The target is the head decoration protein from Pedobacter.

Target sequence: MGLTGIKREGTQGFKKVVWENVGDTLAGGLVMDFTAYTAGVNGYMPEGTCIGKMTATGLGRVVLDPAAPIAGLQILGLSLRDVFIEDNAVVGVGLLGTARLKALPANEKSKAAALATALPKITLV

Starting binder sequence: HRRVYEFEFPYGEFEYDYDRDRVTLEVRRKGDEWRILFRRLEGDEYRPLIVRFDDRELRREGRIDFNVGGDRVIVRYDPRRNRIIIRIERN

Predicted structure:
């Protein structure tokens, strides 16, 4: 009897929490549309990913470029914690507070100036 | 000194979330694959633990017990109570 595939991810090295202080959050979070999101890490969306809401559907989407969001996408904030990428996942969104710049996901860190402009209620420290 | 975390939920649930006392656990099942994302905050840092395993293997063996990066992960299915028990032992 052979083993069927067991997929394992090892413990990663220490990383800092993105949110230093969360002052306000989006009540109830957002049901996510991950259709275009390919930047996830090991099948999950990390804390501190920029989240917006599609006006037409009310669904959440990752804001890949906060300087030039797709039409109809209202940029809201940064995700509150690591979550698995899956259909109908509900994601908490921080709207106000202090977030650690160096702890942001790679995409957000590389676009920190645009992010700060798009999210003036979130201080990047 | 090794720390022990234990979580228990009904097998019929395809998802379980725990978020208390600076510990988070996200458990998801899609098809025959279970996925666990575990985090314990130590100050402003943490070491995420991600585990995936097969539901059919869990039900056949009753228990999956393995090490991942110095963590010991034990997942048990209790058929009498129809419950999943997840135990994580971390240094």
């Amino acid at each position: 009897m052979g083993l069927t595939g067991i997929k394992r991810e090892g413990t990663q090295g220490f990383k800092k929490v993105v949110w230093e202080n969360v002052g306000d959050t989006l009540a109830g979070g957002l049901v996510m549309d991950f259709t275009a999101y390919t930047a996830g890490v090991n099948g999950y969306m990390p804390e501190g990913t920029c989240i917006g809401k599609m006006t037409a559907t009310g669904l959440g989407r990752v804001v890949l470029d906060p300087a030039a969001p797709i039409a109809g996408l209202q940029i809201l904030g940064l995700s509150l914690r690591d979550v698995f990428i899956e259909d109908n996942a509900v994601v908490g969104v921080g709207l106000l507070g202090t977030a650690r710049l160096k702890a942001l996901p790679a995409n957000e860190k590389s676009k920190a100036a645009a992010l700060a402009t798009a999210l003036p209620k979130i201080t990047l420290v | 000194h090794r720390r022990v975390y234990e979580f228990e939920f009904p097998y019929g649930e395809f998802e379980y979330d725990y978020d208390r006392d600076r510990v988070t656990l996200e458990v998801r099942r899609k098809g025959d694959e279970w996925r666990i994302l575990f985090r314990r905050l130590e100050g402003d840092e943490y070491r995420p633990l991600i585990v995936r395993f097969d539901d059919r293997e869990l039900r056949r063996e009753g228990r999956i017990d393995f090490n991942v990066g110095g963590d010991r992960v034990i997942v048990r299915y209790d058929p009498r109570r129809n419950r999943i028990i997840i135990r994580i032992e971390r240094n």

All structures, and every gain, loss or tie described here, are computational estimates rather than measurements.

## Round 1: P48F

Carrying P48F, the binder is predicted to bind the target about as before. P48, in the binder's fifth strand, lies against target Q12 and K15 and makes a backbone hydrogen bond with Q12. Phenylalanine also covers G13 and F14, and the backbone bond moves to G13. The pose shifts and distant salt bridges rearrange, but the broader contact brings no net gain, so the starting design remains the parent sequence.

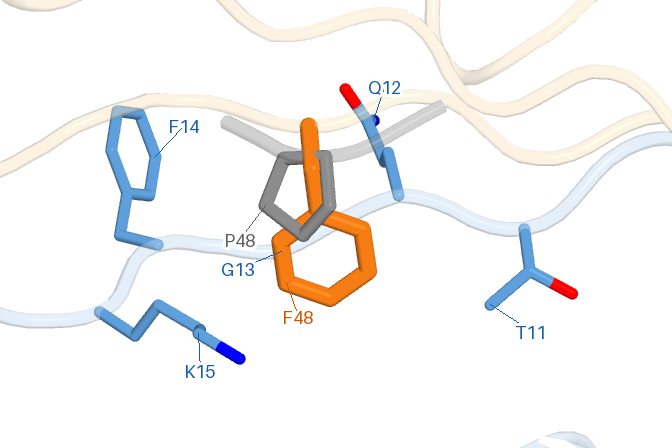
P48F beside target Q12, G13, F14 and K15, with the old side chain in gray, the new one in orange and target residues in blue. These views use one predicted model apiece and draw its polar contacts as dashes; the description keeps to bonds found in a majority of the models.

## Round 2: E33R and I50D

If E33R and I50D are introduced, the prediction is impaired binding. Binder E33 only grazes target K7, whereas I50 packs against target E9, N42 and Y44. The variant has no reliable pose, so its contacts cannot be read. Putting a carboxylate near E9 in place of a hydrophobic side chain is a plausible cost, but the edits cannot be separated, and neither is kept.

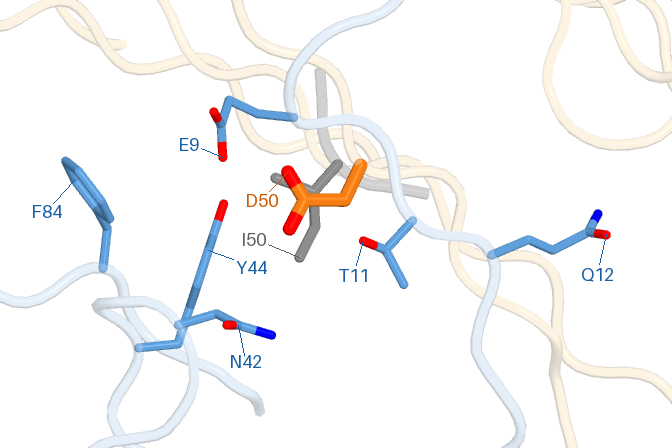
I50D with target E9, N42, Y44 and F84.

## Round 3: R47Y

With R47Y, predicted affinity for the target decreases. Binder R47, also in the fifth strand, rests on target T11 and F14. An aromatic ring might seem a natural partner for F14, but the modelled complex becomes uncertain, leaving no contacts to explain the loss. The parent sequence keeps its arginine.

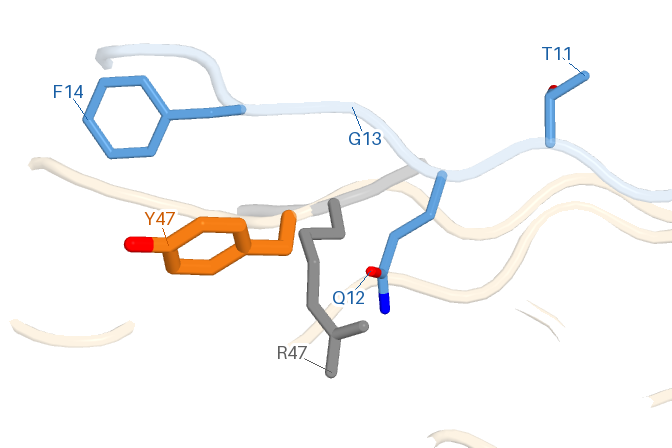
R47Y next to target T11, Q12 and F14.

## Round 4: I50Y

Against the target, I50Y makes for an essentially unchanged binder in the prediction. Tyrosine keeps the isoleucine's contact with target N42, gives up E9 and Y44, and gains a backbone hydrogen bond with T11. Meanwhile binder R52 loses its hydrogen bonds to the backbones of target K7 and N42. The gains and losses appear to cancel, and the edit is set aside.

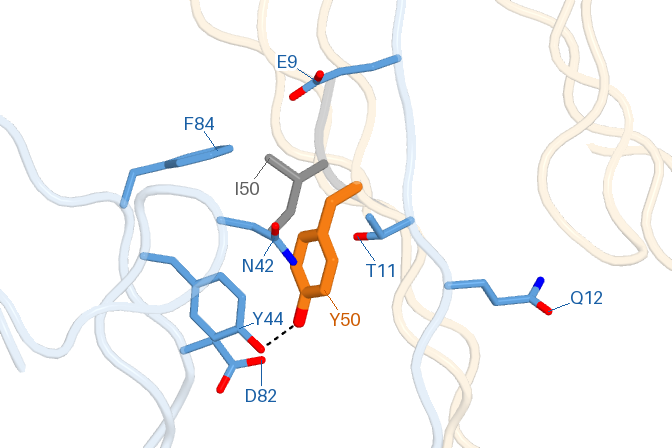
I50Y among target E9, T11, N42 and Y44.

## Round 5: E57W

Given E57W, the binder is expected to bind the target less readily. E57 sits in the binder's helix and packs against target I6. Tryptophan offers more hydrophobic surface, but no dependable pose emerges. The ring may be too bulky here, though there are no contacts to confirm that. The parent sequence stands.

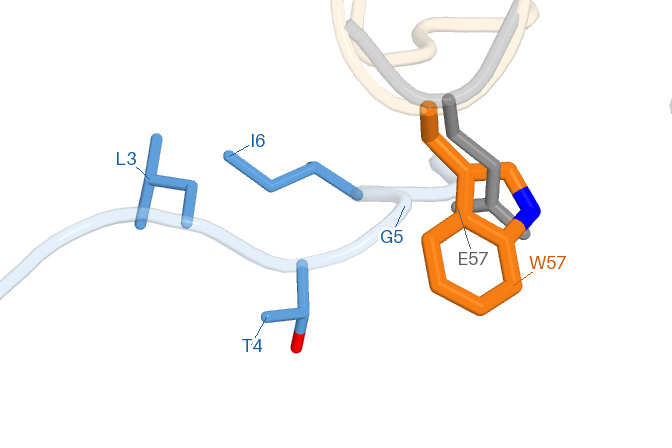
E57W near target L3, T4 and I6.

## Round 6: R39K, P48F and V51I

If R39K, P48F and V51I go in together, the computed verdict is improvement. In the binder's fourth strand, R39 forms a salt bridge with target E47, and the lysine pairs with D82 instead. F48 again hydrogen-bonds to the G13 backbone and packs on Q12, G13 and K15. Position 51 makes only glancing contact, with target K7 before and E9 and G10 afterward.

The pose shifts: binder I50 and R52 now make backbone hydrogen bonds with target T11 and E9, and binder E57 forms a salt bridge with R8. This more extensive strand pairing plausibly explains the gain. P48F alone was neutral, so the credit belongs to the combination, which becomes the parent sequence.

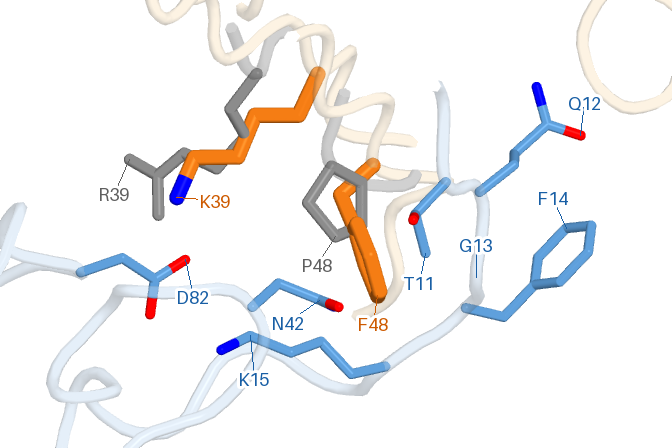
P48F and R39K with target Q12, G13, K15 and D82.

## Round 7: E26T and K30Y

With E26T and K30Y, predicted affinity falls sharply. Both lie in the binder's third strand, where E26 now only brushes target D82 and F84, and K30 has no consistent contact. The variant cannot be placed on the target with confidence, and such slight starting contacts do not explain so large a loss. Both edits are dropped.

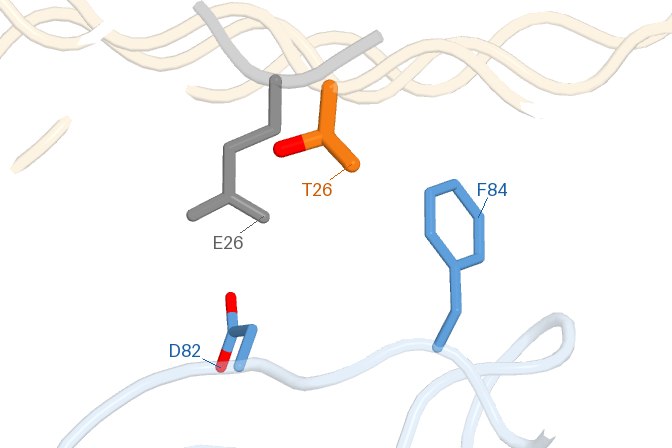
E26T facing target D82 and F84.

## Round 8: F66Y

F66Y makes for a worse predicted binder. F66, in the binder's sixth strand, packs against target R8. Tyrosine adds only a hydroxyl, yet the pose is no longer well defined. Perhaps the site has no room or partner for that polar group. Phenylalanine stays.

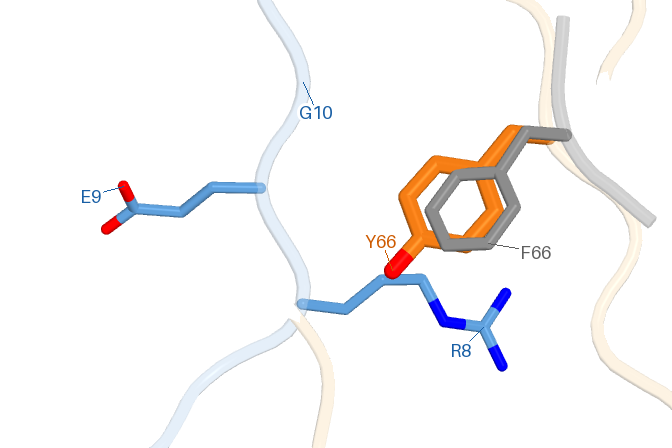
F66Y alongside target R8, E9 and G10.

## Round 9: R47Y

Carrying R47Y, the current parent sequence is predicted to bind the target more readily. Tyrosine packs on target Q12 and F14, just as arginine does in this pose. Nearby, binder F48 picks up F14, while binder D44 gains packing on K16 and loses its salt bridge with R100.

The two binder rings may together cover F14 better. This same edit hurt in round 3, when proline occupied position 48 and the pose differed, so its value seems to depend on its surroundings. Y47 is carried forward.

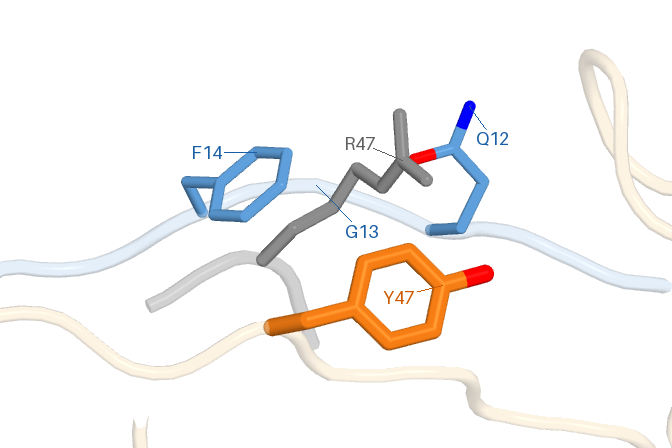
R47Y against target Q12, G13 and F14.

## Round 10: L49F

If L49F is introduced, binding is expected to suffer. Leucine and phenylalanine at this fifth-strand position both pack on target Q12, so the larger ring finds no new partner. Binder E33 and R52 even gain contacts, with target I6 and N42 respectively. The interface does not account for the decline, and the parent sequence retains L49.

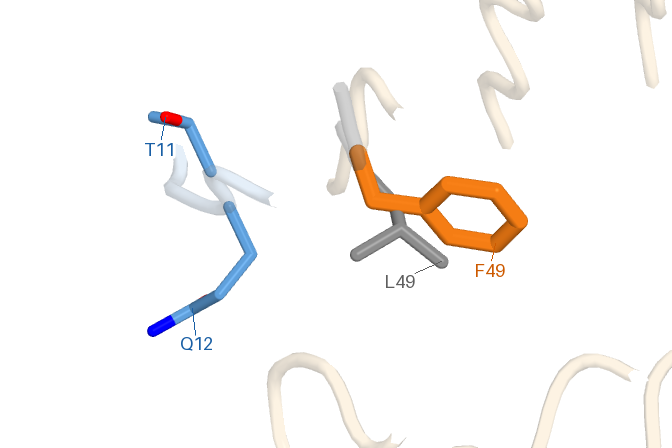
L49F beside target T11 and Q12.

## Round 11: D44I

With D44I, affinity is predicted to increase. Binder D44, in the loop leading into the fifth strand, forms a salt bridge with target K16 and a backbone hydrogen bond with V17. Isoleucine keeps the backbone bond, gives up the salt bridge and packs against R100. Binder Y46 now touches K16, and binder R35 gains a hydrogen bond to the backbone of target I85.

Lysine and arginine have long aliphatic stems, and packing against these may be worth more here than a charge pair. I44 joins the parent sequence.

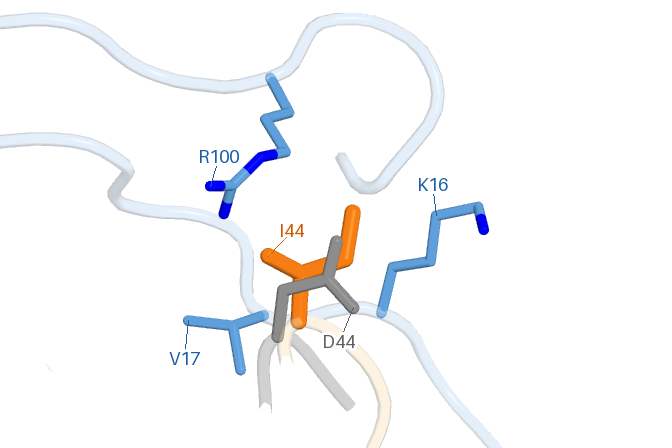
D44I with target K16, V17 and R100.

## Round 12: R28H and I50Y

Together, R28H and I50Y make for a better binder in the model. In the binder's third strand, histidine preserves the arginine's packing on target F84 and replaces its salt bridge to E86 with a hydrogen bond and packing. Y50 keeps the backbone bond with T11 and the contact with N42, and trades packing on target T11 and Y44 for F84. Binder L37 gains contact with target Y44.

Both new rings thus meet F84, which may be the advantage. I50Y was neutral in an earlier background, and neither edit is isolated in this one. Both are kept.

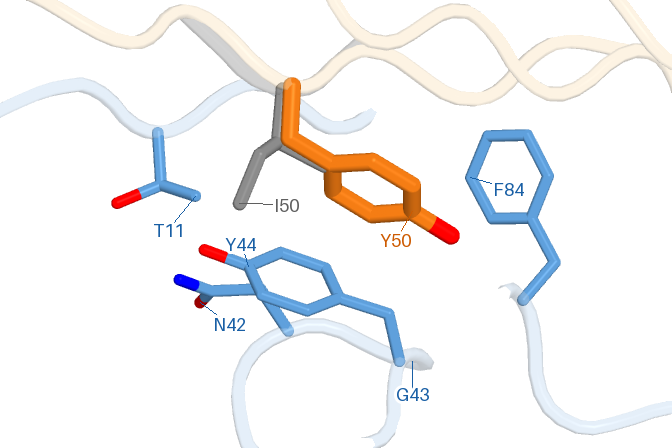
I50Y with target T11, N42, Y44 and F84.

## Round 13: F48M and R52P

Given F48M and R52P, the binder is predicted to bind far less readily. Methionine retains the backbone bond with target G13 and the contact with K15, and reaches target Y44, but loses the ring's packing on Q12, G13 and F14. Binder R52 holds target E9 through both a salt bridge and a backbone hydrogen bond, whereas proline merely skims E9 and G10.

Proline has no amide hydrogen and fits poorly in a paired strand. Either edit could be costly, and both are discarded.

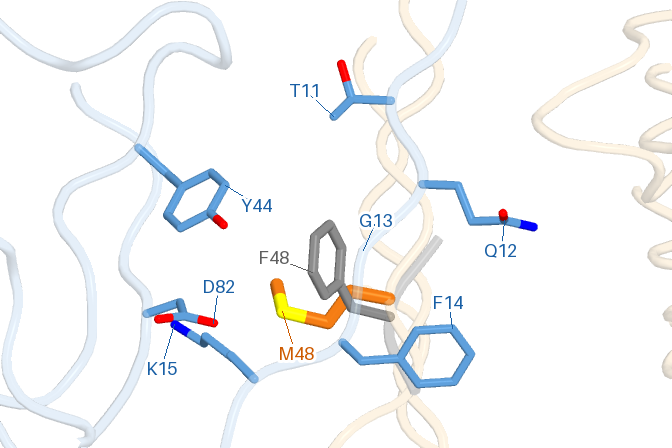
F48M near target Q12, G13, F14, K15 and Y44.

## Round 14: K39R, F48E and L49I

If K39R, F48E and L49I are introduced, the computed result is impairment. Binder R39 keeps the lysine's salt bridge with target D82 but comes close to the positive K15. E48 keeps the backbone bond with G13, loses the ring's packing and sits near the negative D82. I49 rests on target Q12, which leucine was only grazing.

Lost packing and like-charge repulsion are reasonable explanations, although the blame cannot be divided. The parent sequence is unchanged.

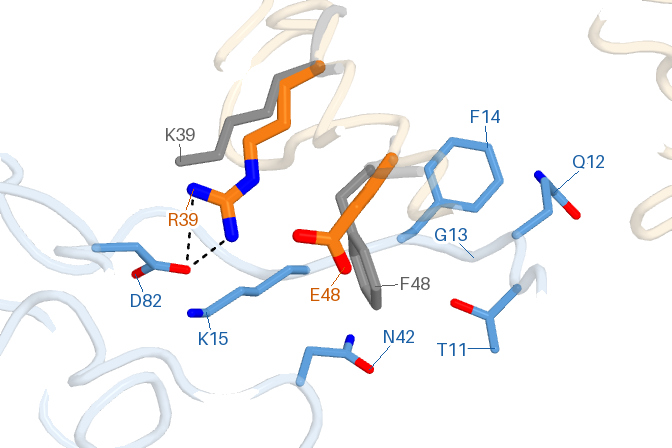
F48E and K39R with target G13, F14, K15 and D82.

## Round 15: F48S

With F48S alone, predicted affinity drops steeply. Serine preserves the backbone hydrogen bond with target G13 and adds another from its hydroxyl, but the packing across target Q12 to K15 disappears. Binder Y46 also loses a hydrogen bond to K15.

This single edit isolates position 48 and suggests that, in this pose, an extra hydrogen bond cannot replace the surface the ring covers. F48 stays.

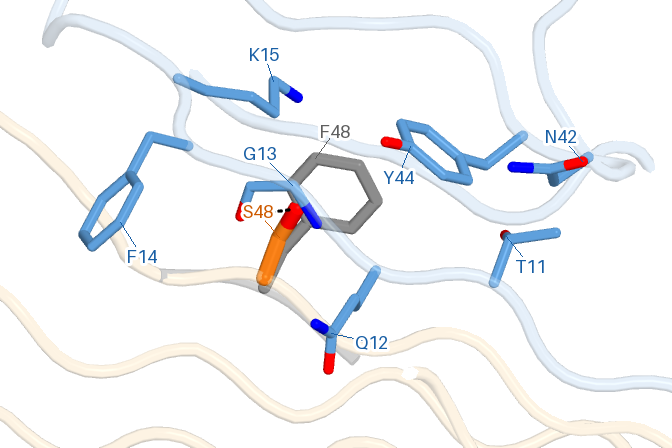
F48S beside target Q12, G13, F14 and K15.

## Round 16: Y47R, I51V and R56D

The combination of Y47R, I51V and R56D makes for a much worse predicted binder. Arginine at binder position 47 keeps target F14 but loses Q12. Position 51 remains marginal, and helix position 56 has no stable contact with either side chain. Elsewhere, binder R52 loses its whole hold on target E9, while binder E61, R63 and I64 engage I6.

That end of the interface appears to rearrange unfavorably. The result agrees with round 9 on tyrosine at 47, but no single edit can be blamed, and none is retained.

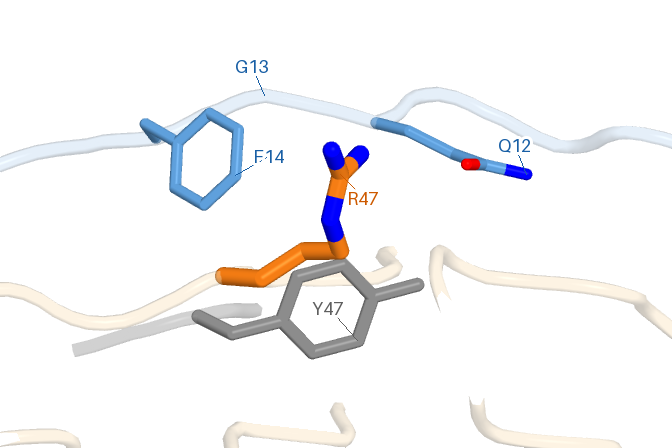
Y47R next to target Q12, G13 and F14.

## Round 17: E26M and E45Y

Carrying E26M and E45Y, the binder is expected to bind the target more readily. Methionine at binder position 26 gives up a salt bridge with target R81 and keeps the packing on F84. At the start of the fifth strand, E45 makes only faint contact with target K15 and K16, while tyrosine packs against both. Binder Y50 also gains target Y44.

As at position 44, packing against basic side chains may serve better than an opposite charge, though these edits are only seen together. Binder Y46 loses its hydrogen bond to K15 here too, so that bond seems dispensable. Both edits enter the parent sequence.

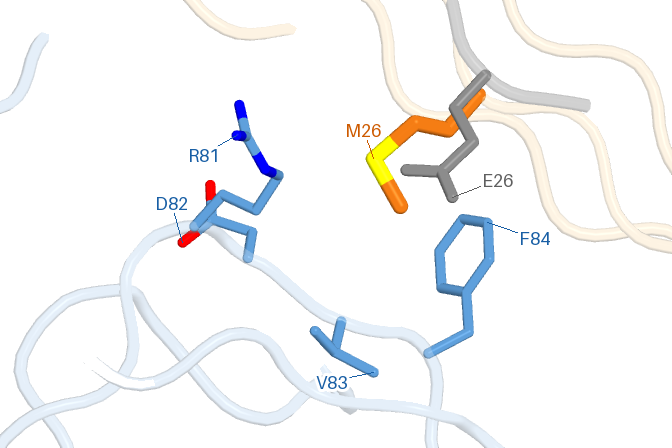
E26M facing target R81, D82 and F84.

## Round 18: Y46K and I64D

If Y46K and I64D are introduced, the prediction is severe impairment. Binder Y46 packs on target K15 and V17 and hydrogen-bonds to D82. Lysine keeps the backbone bond and packing with K15 and forms salt bridges with target E47 and D82, but it loses V17 and puts a positive charge beside K15. In the binder's sixth strand, D64 swaps the isoleucine's packing on target R8 for a salt bridge.

The new charge pairs apparently fail to make up for the lost packing and added repulsion. Neither edit is kept.

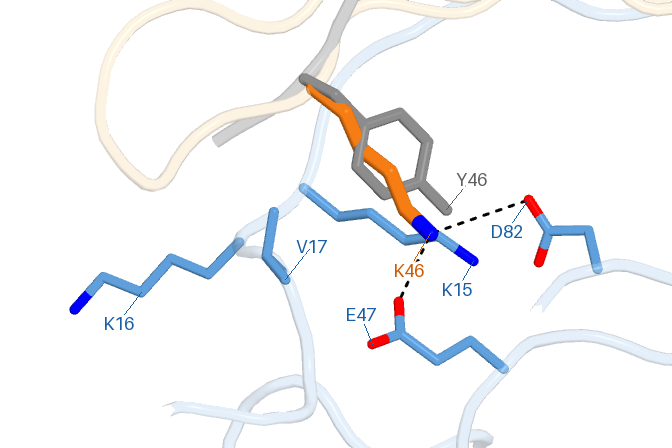
Y46K among target K15, V17, E47 and D82.

## What the predictions favor

The best design comes from round 17 and is predicted to bind far better than the start, with a confidently modelled interface. It carries E26M, R28H, R39K, D44I, E45Y, R47Y, P48F, I50Y and V51I.

Final binder sequence: HRRVYEFEFPYGEFEYDYDRDRVTLMVHRKGDEWRILFKRLEGIYYYFLYIRFDDRELRREGRIDFNVGGDRVIVRYDPRRNRIIIRIERN

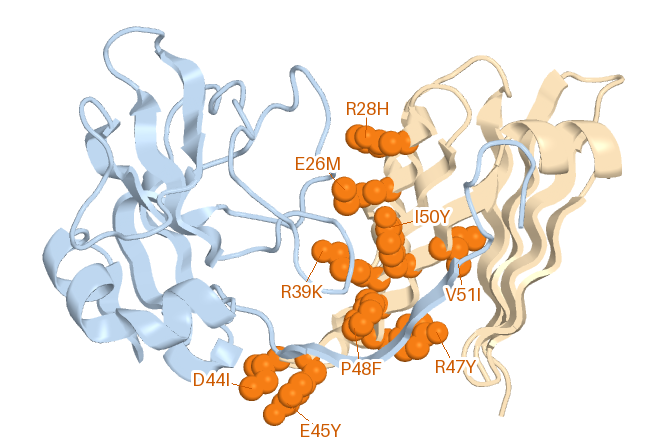
The final complex, with the target in pale blue, the binder in pale orange and the side chains that differ from the start as orange spheres.

The predictions favor a binder strand paired along target E9 to V17, with backbone hydrogen bonds from binder positions 44, 46, 48, 50 and 52. Along it, they prefer large, uncharged side chains. In the final pose, single edits support isoleucine at 44 against target K16 and R100, tyrosine at 47 against Q12 and F14, and phenylalanine at 48 across Q12 to K15. Tyrosines at 45, 46 and 50 have support only from combined edits.

Target F84 anchors a second patch, covered by binder M26, H28, R35, L37 and Y50, and target R8 is packed by binder I64 and F66. Charges belong where they pair without displacing that packing: binder K39 with target D82, R35 with E86, R52 with E9 and E57 with R8.

The computed losses argue against serine at 48 and, less directly, against proline at 52 and charges at 46, 48, 50 or 64. Extra bulk is not a general remedy, since L49F, E57W and F66Y all lower predicted binding. Finally, an edit's value can change once its neighbors or the pose change, as R47Y shows.